Our target is an MmcQ/YjbR family DNA-binding protein from Alphaproteobacteria: MTAPDLSPAFAKARKAAAGLRQVEESTWYGTPALKVGGKGFMRVKDAETLVLMCPLEEKELLIEAAPEIYFETDHYKGWAAILVRAARITDAELARRLEVAWRLKAPRRLLKDR

Our starting binder is a nanobody: QVQLVESGGGLVQAGGSLRLSCAASGSDSKILAAGWYRQAPGKERELVAAIRSESGSTYYADSVKGRFTISRDNAKNTVYLQMNSLKPEDTAVYYCAALFPELIGLYWGQGTQVTVSS

A model of the two together, with the target as the first chain:
């Protein structure tokens, strides 16, 4: 068996992150990732799953309100990260989630908005 | 600018009922999903009920199942929590929180006190 192709999942995330400033493409745990200021805010976990940084209380609401899109495994309990089913999330919703994740990791100077 | 305004809290005897409301104002954006959280003194805030506006799908914490009902009125951009058979352990500040399409992050109300006396 060949290794799963992660390029489509990463391309979806890259497209959805296009409006964010100073995003760096990288790897994290051996898979494609997005970083800001050297800090990871998203990575591709596998062909079907993205990991996004997410505030704990927001994560809880997302999982309970939309379990068809959002979930966690025991490994991620207590962490400010949420698992996302890439095929289930729309591009627009993914862009909003990536901005939240980016804001959690971005340097303070980049967070000033009008 | 979106604000969430809670109302309906108060003092009630055990076994009684209260109905909380959470109205979104200050924008045309509709609630995508909402939840009611509560925080008792010295405890962490916990999610007790949630609803997705599009589908109407609901979630309830085990401690409130069968007693609390979350609902929404999409035309009024408002979410409700009907609390029946109240117990002293339900005493807490109750917060509404909501997600909106086109907006970033989770929005919180200021909280409303619910006190259940024995």
């Amino acid at each position: 068996m060949t290794a799963p192709d992660l390029s489509p999942a990463f391309a979806k995330a890259r497209k959805a992150a296009a409006g964010l400033r100073q995003v760096e493409e990288s790897t994290w745990y051996g898979t494609p990732a997005l970083k800001v200021g050297g800090k990871g805010f998203m990575r591709v976990k596998d062909a079907e799953t993205l990991v996004l940084m997410c505030p704990l209380e927001e994560k809880e609401l997302l999982i309970e309100a939309a379990p068809e899109i959002y979930f966690e495994t025991d490994h991620y309990k207590g962490w400010a990260a949420i698992l996302v089913r890439a095929a289930r999330i729309t591009d627009a919703e993914l862009a909003r989630r990536l901005e939240v994740a980016w804001r959690l990791k971005a340097p303070r100077r980049l967070l000033k908005d009008r | 600018q979106v604000q969430l305004v809670e109302s309906g809290g108060g003092l009630v005897q055990a076994g009684g009922s209260l109905r909380l409301s959470c109205a979104a104002s200050g924008s045309d954006s509709k609630i995508l999903a909402a939840g009611w959280y509560r925080q008792a003194p010295g405890k962490e805030r916990e999610l007790v009920a949630a609803i997705r506006s599009e589908s109407g799908s609901t979630y309830y914490a085990d401690s409130v199942k069968g007693r609390f009902t979350i609902s929404r009125d999409n035309a009024k951009n408002t979410v409700y929590l009907q609390m029946n058979s109240l117990k002293p352990e339900d005493t807490a500040v109750y917060y509404c929180a909501a997600l909106f399409p086109e907006l970033i992050g989770l929005y919180w109300g200021q909280g409303t006190q619910v006190t259940v006396s024995s």

The site is mostly helical and rich in glutamate, with a nonpolar patch around the target's Leu61 and Leu62. The binder's Leu99, in CDR3, covers that patch, while its Arg45 and Arg52 form salt bridges with target Glu57 and Glu68. I number each chain sequentially, without an antibody scheme.

Every structure and binding outcome here is computed rather than measured. Each variant is compared with the best design so far, which I call the parent sequence.

The R52Y variant's predicted grip on the target is far tighter than before. This CDR2 replacement gives up the salt bridge, but the tyrosine lies against target Ala65, Ala66 and Ile69 and hydrogen bonds to Glu93. The binder's Ala33, Ala50 and Ser57 also gain contacts, while its Tyr37 loses a hydrogen bond. I infer that a ring with a polar tip suits this nonpolar surface edged with acid. R52Y joins the parent sequence.

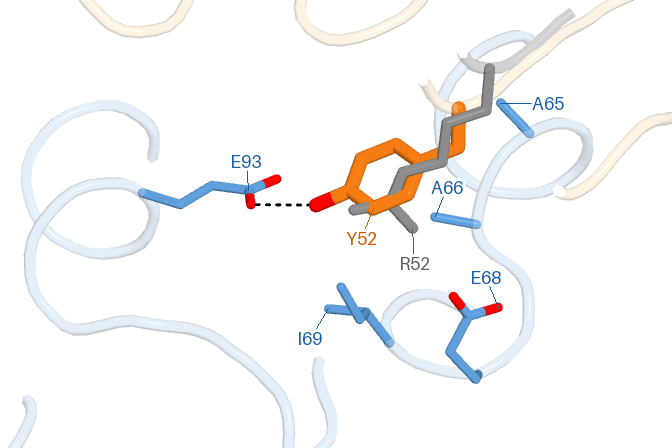
R52Y, with the old side chain gray, the new one orange, and target Ala65, Ala66, Glu68, Ile69 and Glu93 blue. Dashes in these pictures mark polar contacts in a single prediction; some don't hold up in repeat predictions, and the text doesn't count them.

My guess from the modelling is that Y52I, Y59F and I104P together greatly weaken binding. The binder cannot be placed reliably, so I have no new contacts to read. Losing its Tyr52 may matter, as may disturbing its Ile104, which rested on target Glu99 and Val100.

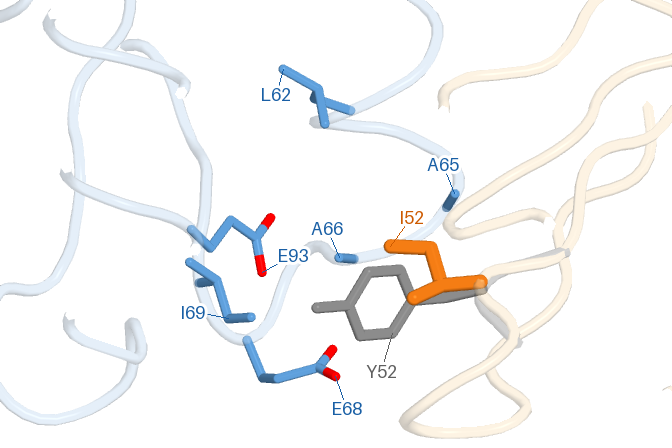
Y52I, overlaid on the parent's pose, near target Ala65, Ile69 and Glu93.

With L32N, this binder is predicted to grip about the same. The CDR1 leucine leaned on target Glu93, whereas asparagine only grazes it, so that packing seems dispensable. The parent sequence stays.

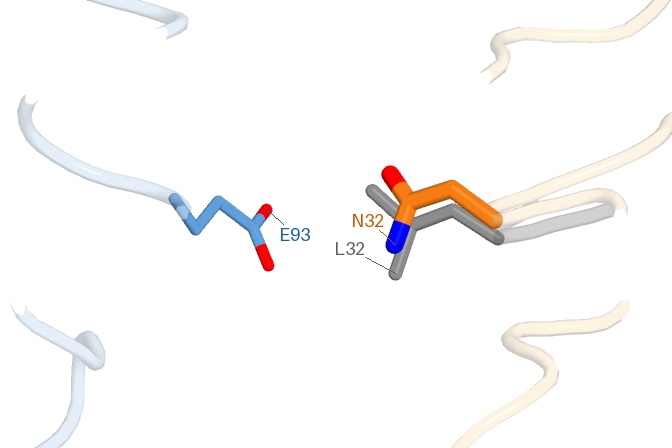
L32N beside target Glu93.

Once T58A is introduced, the modelled binder becomes neither tighter nor weaker. Neither side chain holds a steady target contact. The hydrogen bond from binder Ser57 to the backbone of target Ala65 disappears, apparently at little cost. We keep the threonine.

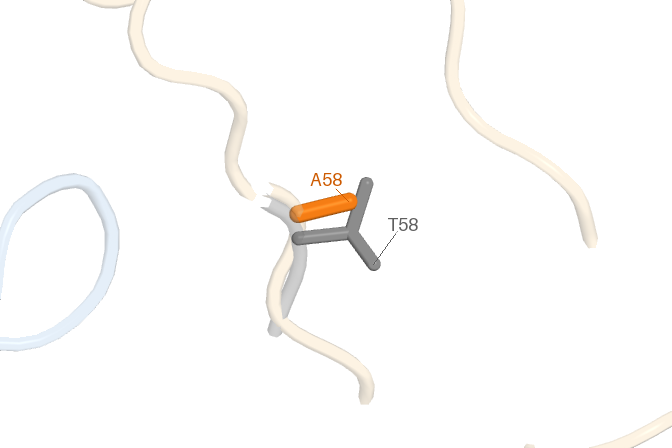
T58A, with no target residue close enough to draw.

The interaction made by the E102L variant keeps the computed strength of the parent sequence. Both side chains merely brush target Arg96, which may be why removing this CDR3 charge matters so little. The replacement is not retained.

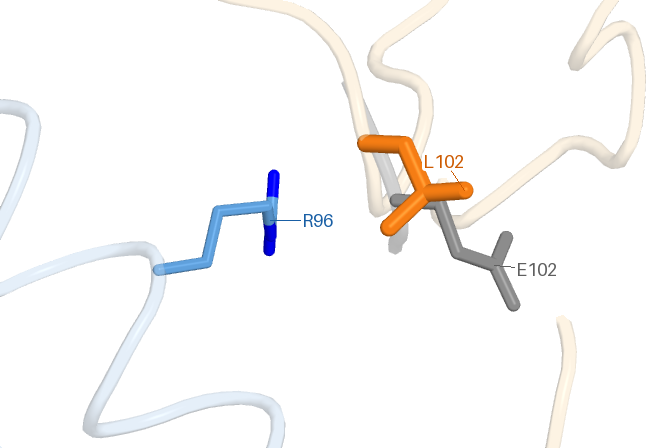
E102L beside target Arg96.

The variant carrying Y52R, S57R and L99F shows sharply reduced predicted binding. Both arginines form salt bridges with target Glu68, and phenylalanine covers the same residues as the leucine did. But the tyrosine's contacts with target Ile69 and Glu93 are gone. Charge pairing appears not to compensate, though I cannot divide the blame among three replacements.

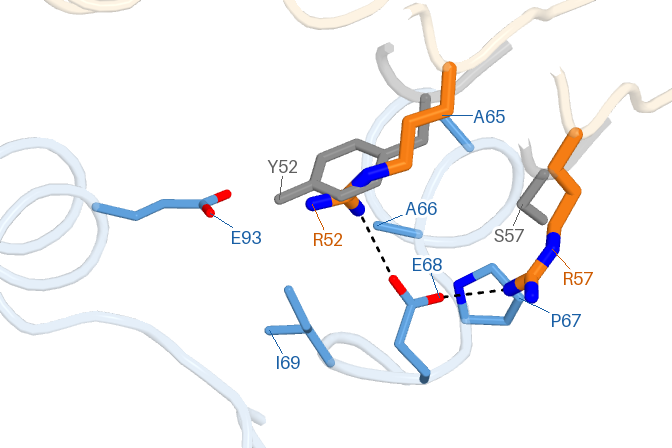
Y52R and S57R near target Ala65, Pro67, Glu68 and Glu93.

The Y52M variant's modelled grip is looser than before. Methionine still meets target Ala65 and Ala66 but misses Ile69 and the hydrogen bond to Glu93. This single replacement suggests that being nonpolar is not enough here: the tyrosine's ring, its hydroxyl or both contribute.

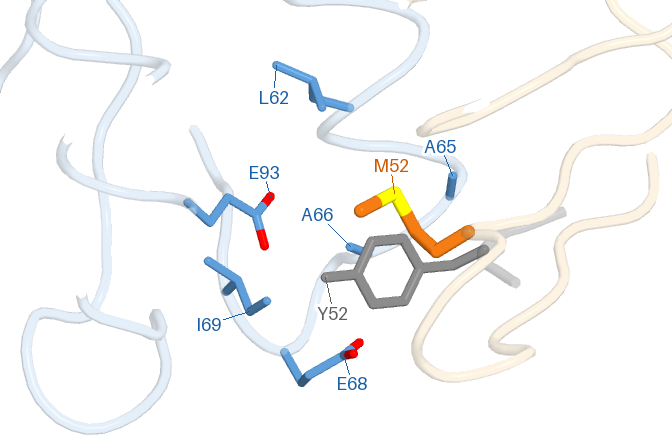
Y52M near target Ala65, Ala66, Ile69 and Glu93.

I expect that L106S weakens binding a great deal. The CDR3 leucine rested against target Glu57, whereas the serine makes a backbone hydrogen bond to target Glu58. Glutamate has a nonpolar stem beneath its charge, and covering that stem may be worth more than the new bond.

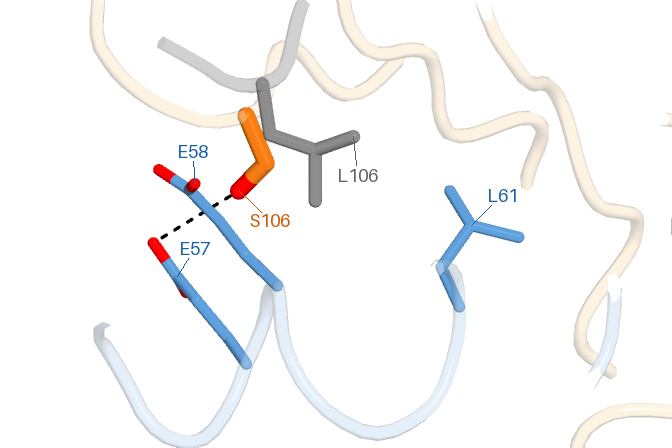
L106S near target Glu57, Glu58 and Leu61.

With A50M, Y59K and P101G, the binder is predicted to grip far worse. No dependable arrangement of the complex emerges. Methionine might crowd target Ala65, where the small alanine fitted, and glycine might loosen CDR3, but neither idea is tested separately.

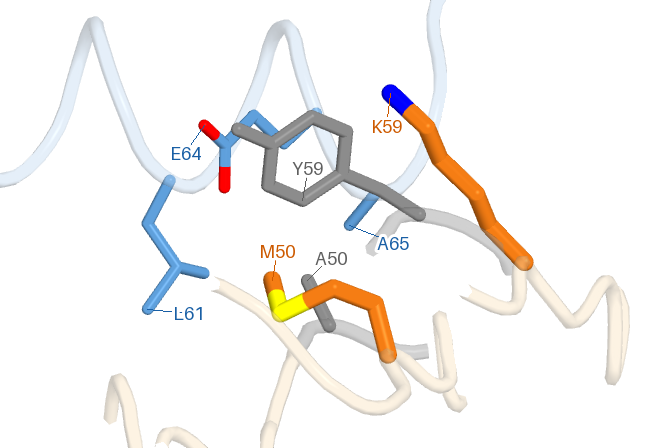
A50M and Y59K near target Leu61, Glu64 and Ala65.

Once Y52R, Y59F and L106V are introduced, the nanobody becomes a much weaker binder in the prediction. Its position is too uncertain to assign contacts. It does give up both Tyr52 and Leu106, each already costly to replace alone.

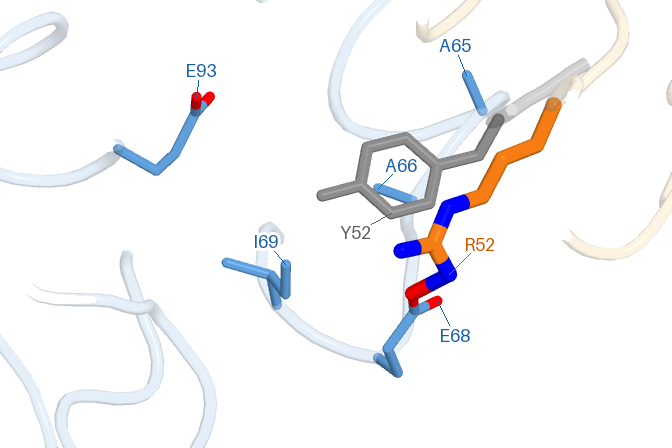
Y52R near target Ala65, Glu68, Ile69 and Glu93.

The interaction made by the A33D, S57D and Y59F variant loses much of its computed strength against the parent sequence. The model finds no convincing placement. Binder Ala33 had sat against target Leu61, and I suspect that aspartate suits neither that nonpolar neighbour nor the acidic surroundings.

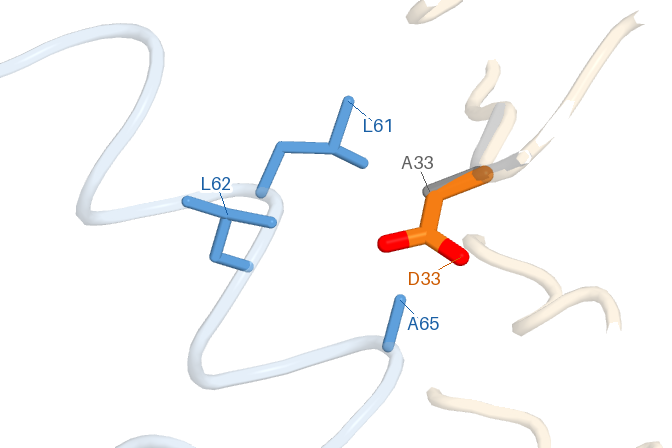
A33D, overlaid on the parent's pose, near target Leu61, Leu62 and Ala65.

The L32Y, Y59H and L106W variant shows greatly reduced binding in the model. The original side chains met target Glu93, Glu64 and Glu57, respectively. Two replacements add bulk, but without a trustworthy structure, contacts cannot explain the loss.

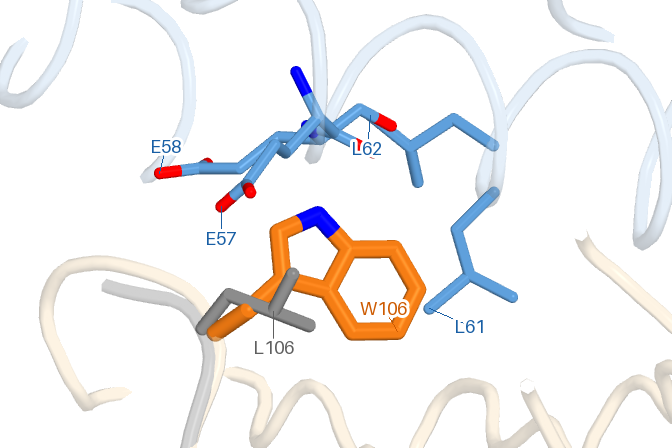
L106W, overlaid on the parent's pose, near target Glu57, Glu58 and Leu61.

For A50T, S57P and L99A, the predicted grip is far looser than before. The binder's new Ala99 reaches target Glu58 but no longer Leu61 or Leu62, and the proline lacks serine's hydrogen bond. Although the threonine picks up target Leu61, the binder shifts and loses packing against target Glu60, Glu64 and Glu99. Shortening its Leu99 is a plausible cause, though not an isolated one.

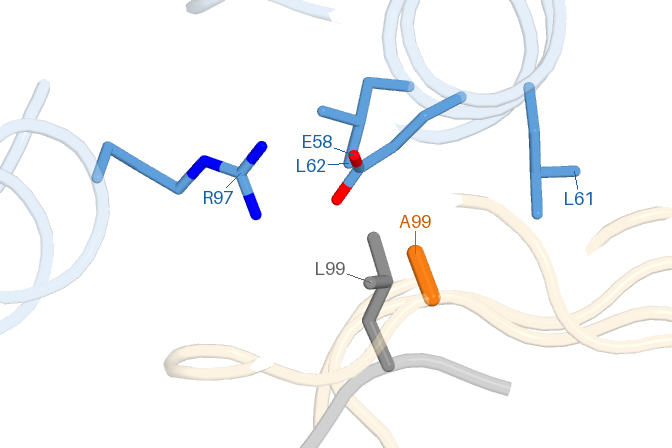
L99A near target Glu58, Leu61, Leu62 and Arg97.

My guess from the prediction is that Y59H leaves binding essentially unchanged. Histidine preserves the packing against target Glu64 and adds a hydrogen bond to it, while binder Ser57 loses its own. These changes may offset each other, and the parent sequence keeps tyrosine.

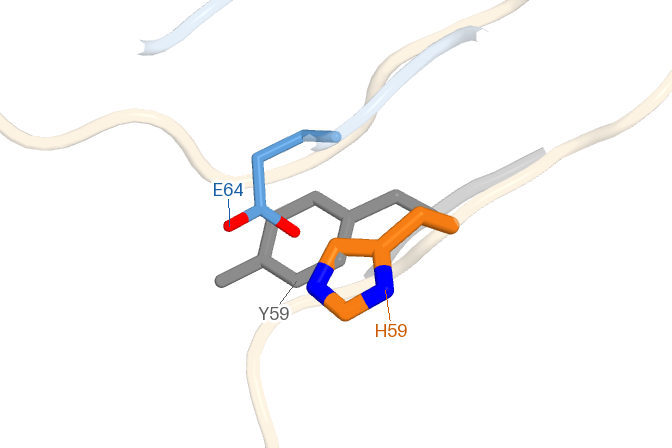
Y59H beside target Glu64.

With A33V, Y52D and E102D, the binder is expected to grip worse. Valine touches target Leu61 and Ala65, and binder Asp102 makes no lasting contact. The binder's Asp52 forfeits the tyrosine's contacts and puts a negative charge near target Glu68, making it my main suspect.

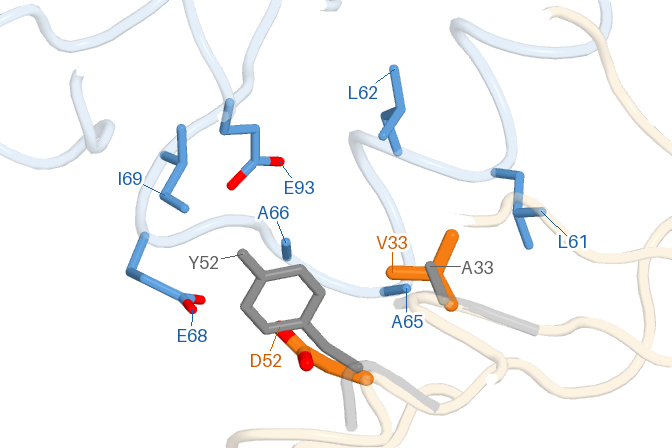
Y52D and A33V near target Leu61, Ala65, Glu68 and Glu93.

Once P101E, G105E and L106P are introduced, the modelled binder becomes far weaker. It has no well-defined position on the target. Adding two acids near a glutamate-rich surface could be unfavourable, as could trading the binder's Leu106 for a proline that constrains the backbone.

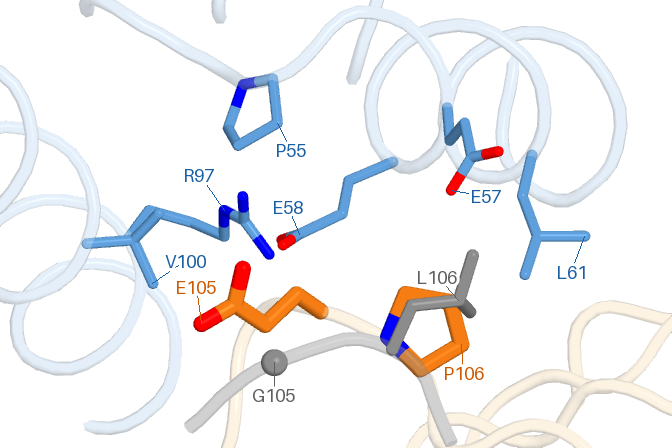
G105E and L106P, overlaid on the parent's pose, near target Glu57, Glu58 and Arg97.

The interaction made by the L32I variant roughly keeps its predicted strength. Packing moves from target Glu93 to Arg96, apparently an even exchange. The parent sequence still carries only R52Y.

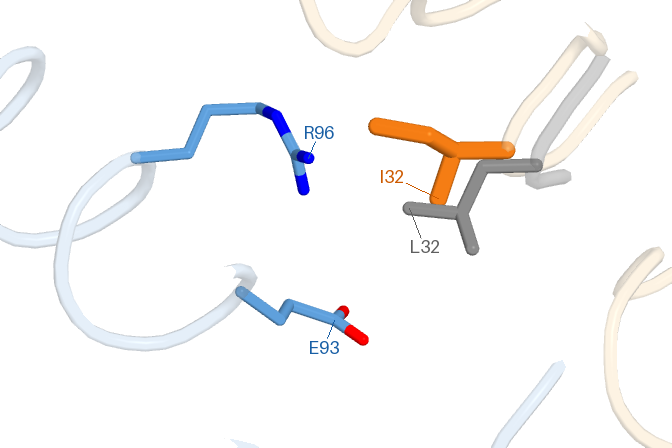
L32I near target Glu93 and Arg96.

The L32N, A33V and P101R variant shows greatly improved predicted binding. Asparagine now hydrogen bonds to target Glu93, where leucine simply packed. Valine offers target Leu61 more nonpolar surface than alanine did. Arginine, like the proline before it, only skims target Arg96, though its charge may suit the acidic site overall. Remember that L32N alone made little difference, and the other two were never tried alone, so the credit belongs to the combination. All three are carried forward.

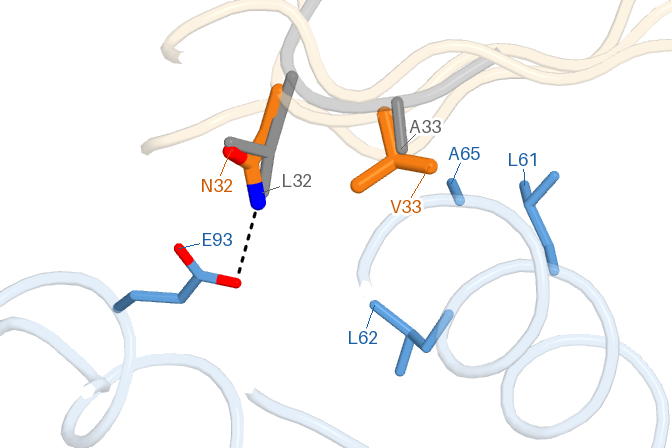
A33V and L32N near target Leu61, Leu62, Ala65 and Glu93.

That gives us the best design overall, carrying L32N, A33V, R52Y and P101R. Its interface is modelled with confidence, and it is predicted to bind far better than the starting nanobody.

Here is its sequence: QVQLVESGGGLVQAGGSLRLSCAASGSDSKINVAGWYRQAPGKERELVAAIYSESGSTYYADSVKGRFTISRDNAKNTVYLQMNSLKPEDTAVYYCAALFRELIGLYWGQGTQVTVSS

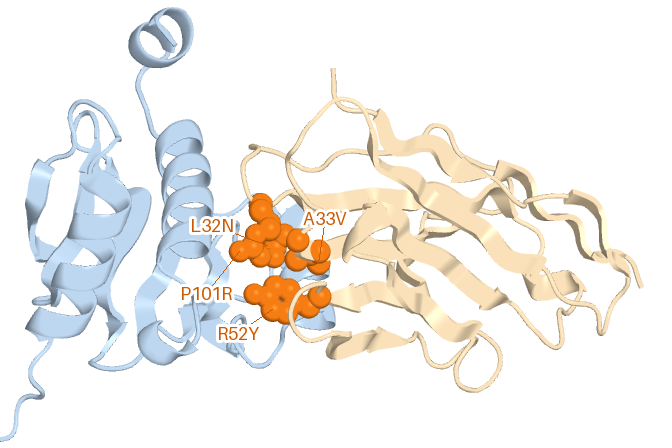
The whole final complex, with the target pale blue, the binder pale orange, and side chains that differ from the start as orange spheres.

So what does this target want from a binder? The predictions most clearly favour tyrosine at binder position 52, covering target Ala65, Ala66 and Ile69 while hydrogen bonding to Glu93. They also favour leucine over serine at binder position 106, against target Glu57. With less certainty, because the evidence comes from combined replacements, they favour nonpolar binder side chains over target Leu61, Leu62 and Ala65: leucine at 99, alanine at 50 and valine at 33, the last accompanied by Asn32 and Arg101.

Around that core, the binder keeps the Arg45 salt bridge and packing from Leu47 and Ile104. Its position 59 accepts tyrosine or histidine against target Glu64, and its positions 58 and 102 tolerate the single replacements tried. The predictions argue against removing the binder's Tyr52 or shortening its interface leucines, and more tentatively against adding acids that face the site. Although this surface is rich in glutamate, they favour a well-fitted ring with a hydrogen bond over salt bridges to target Glu68.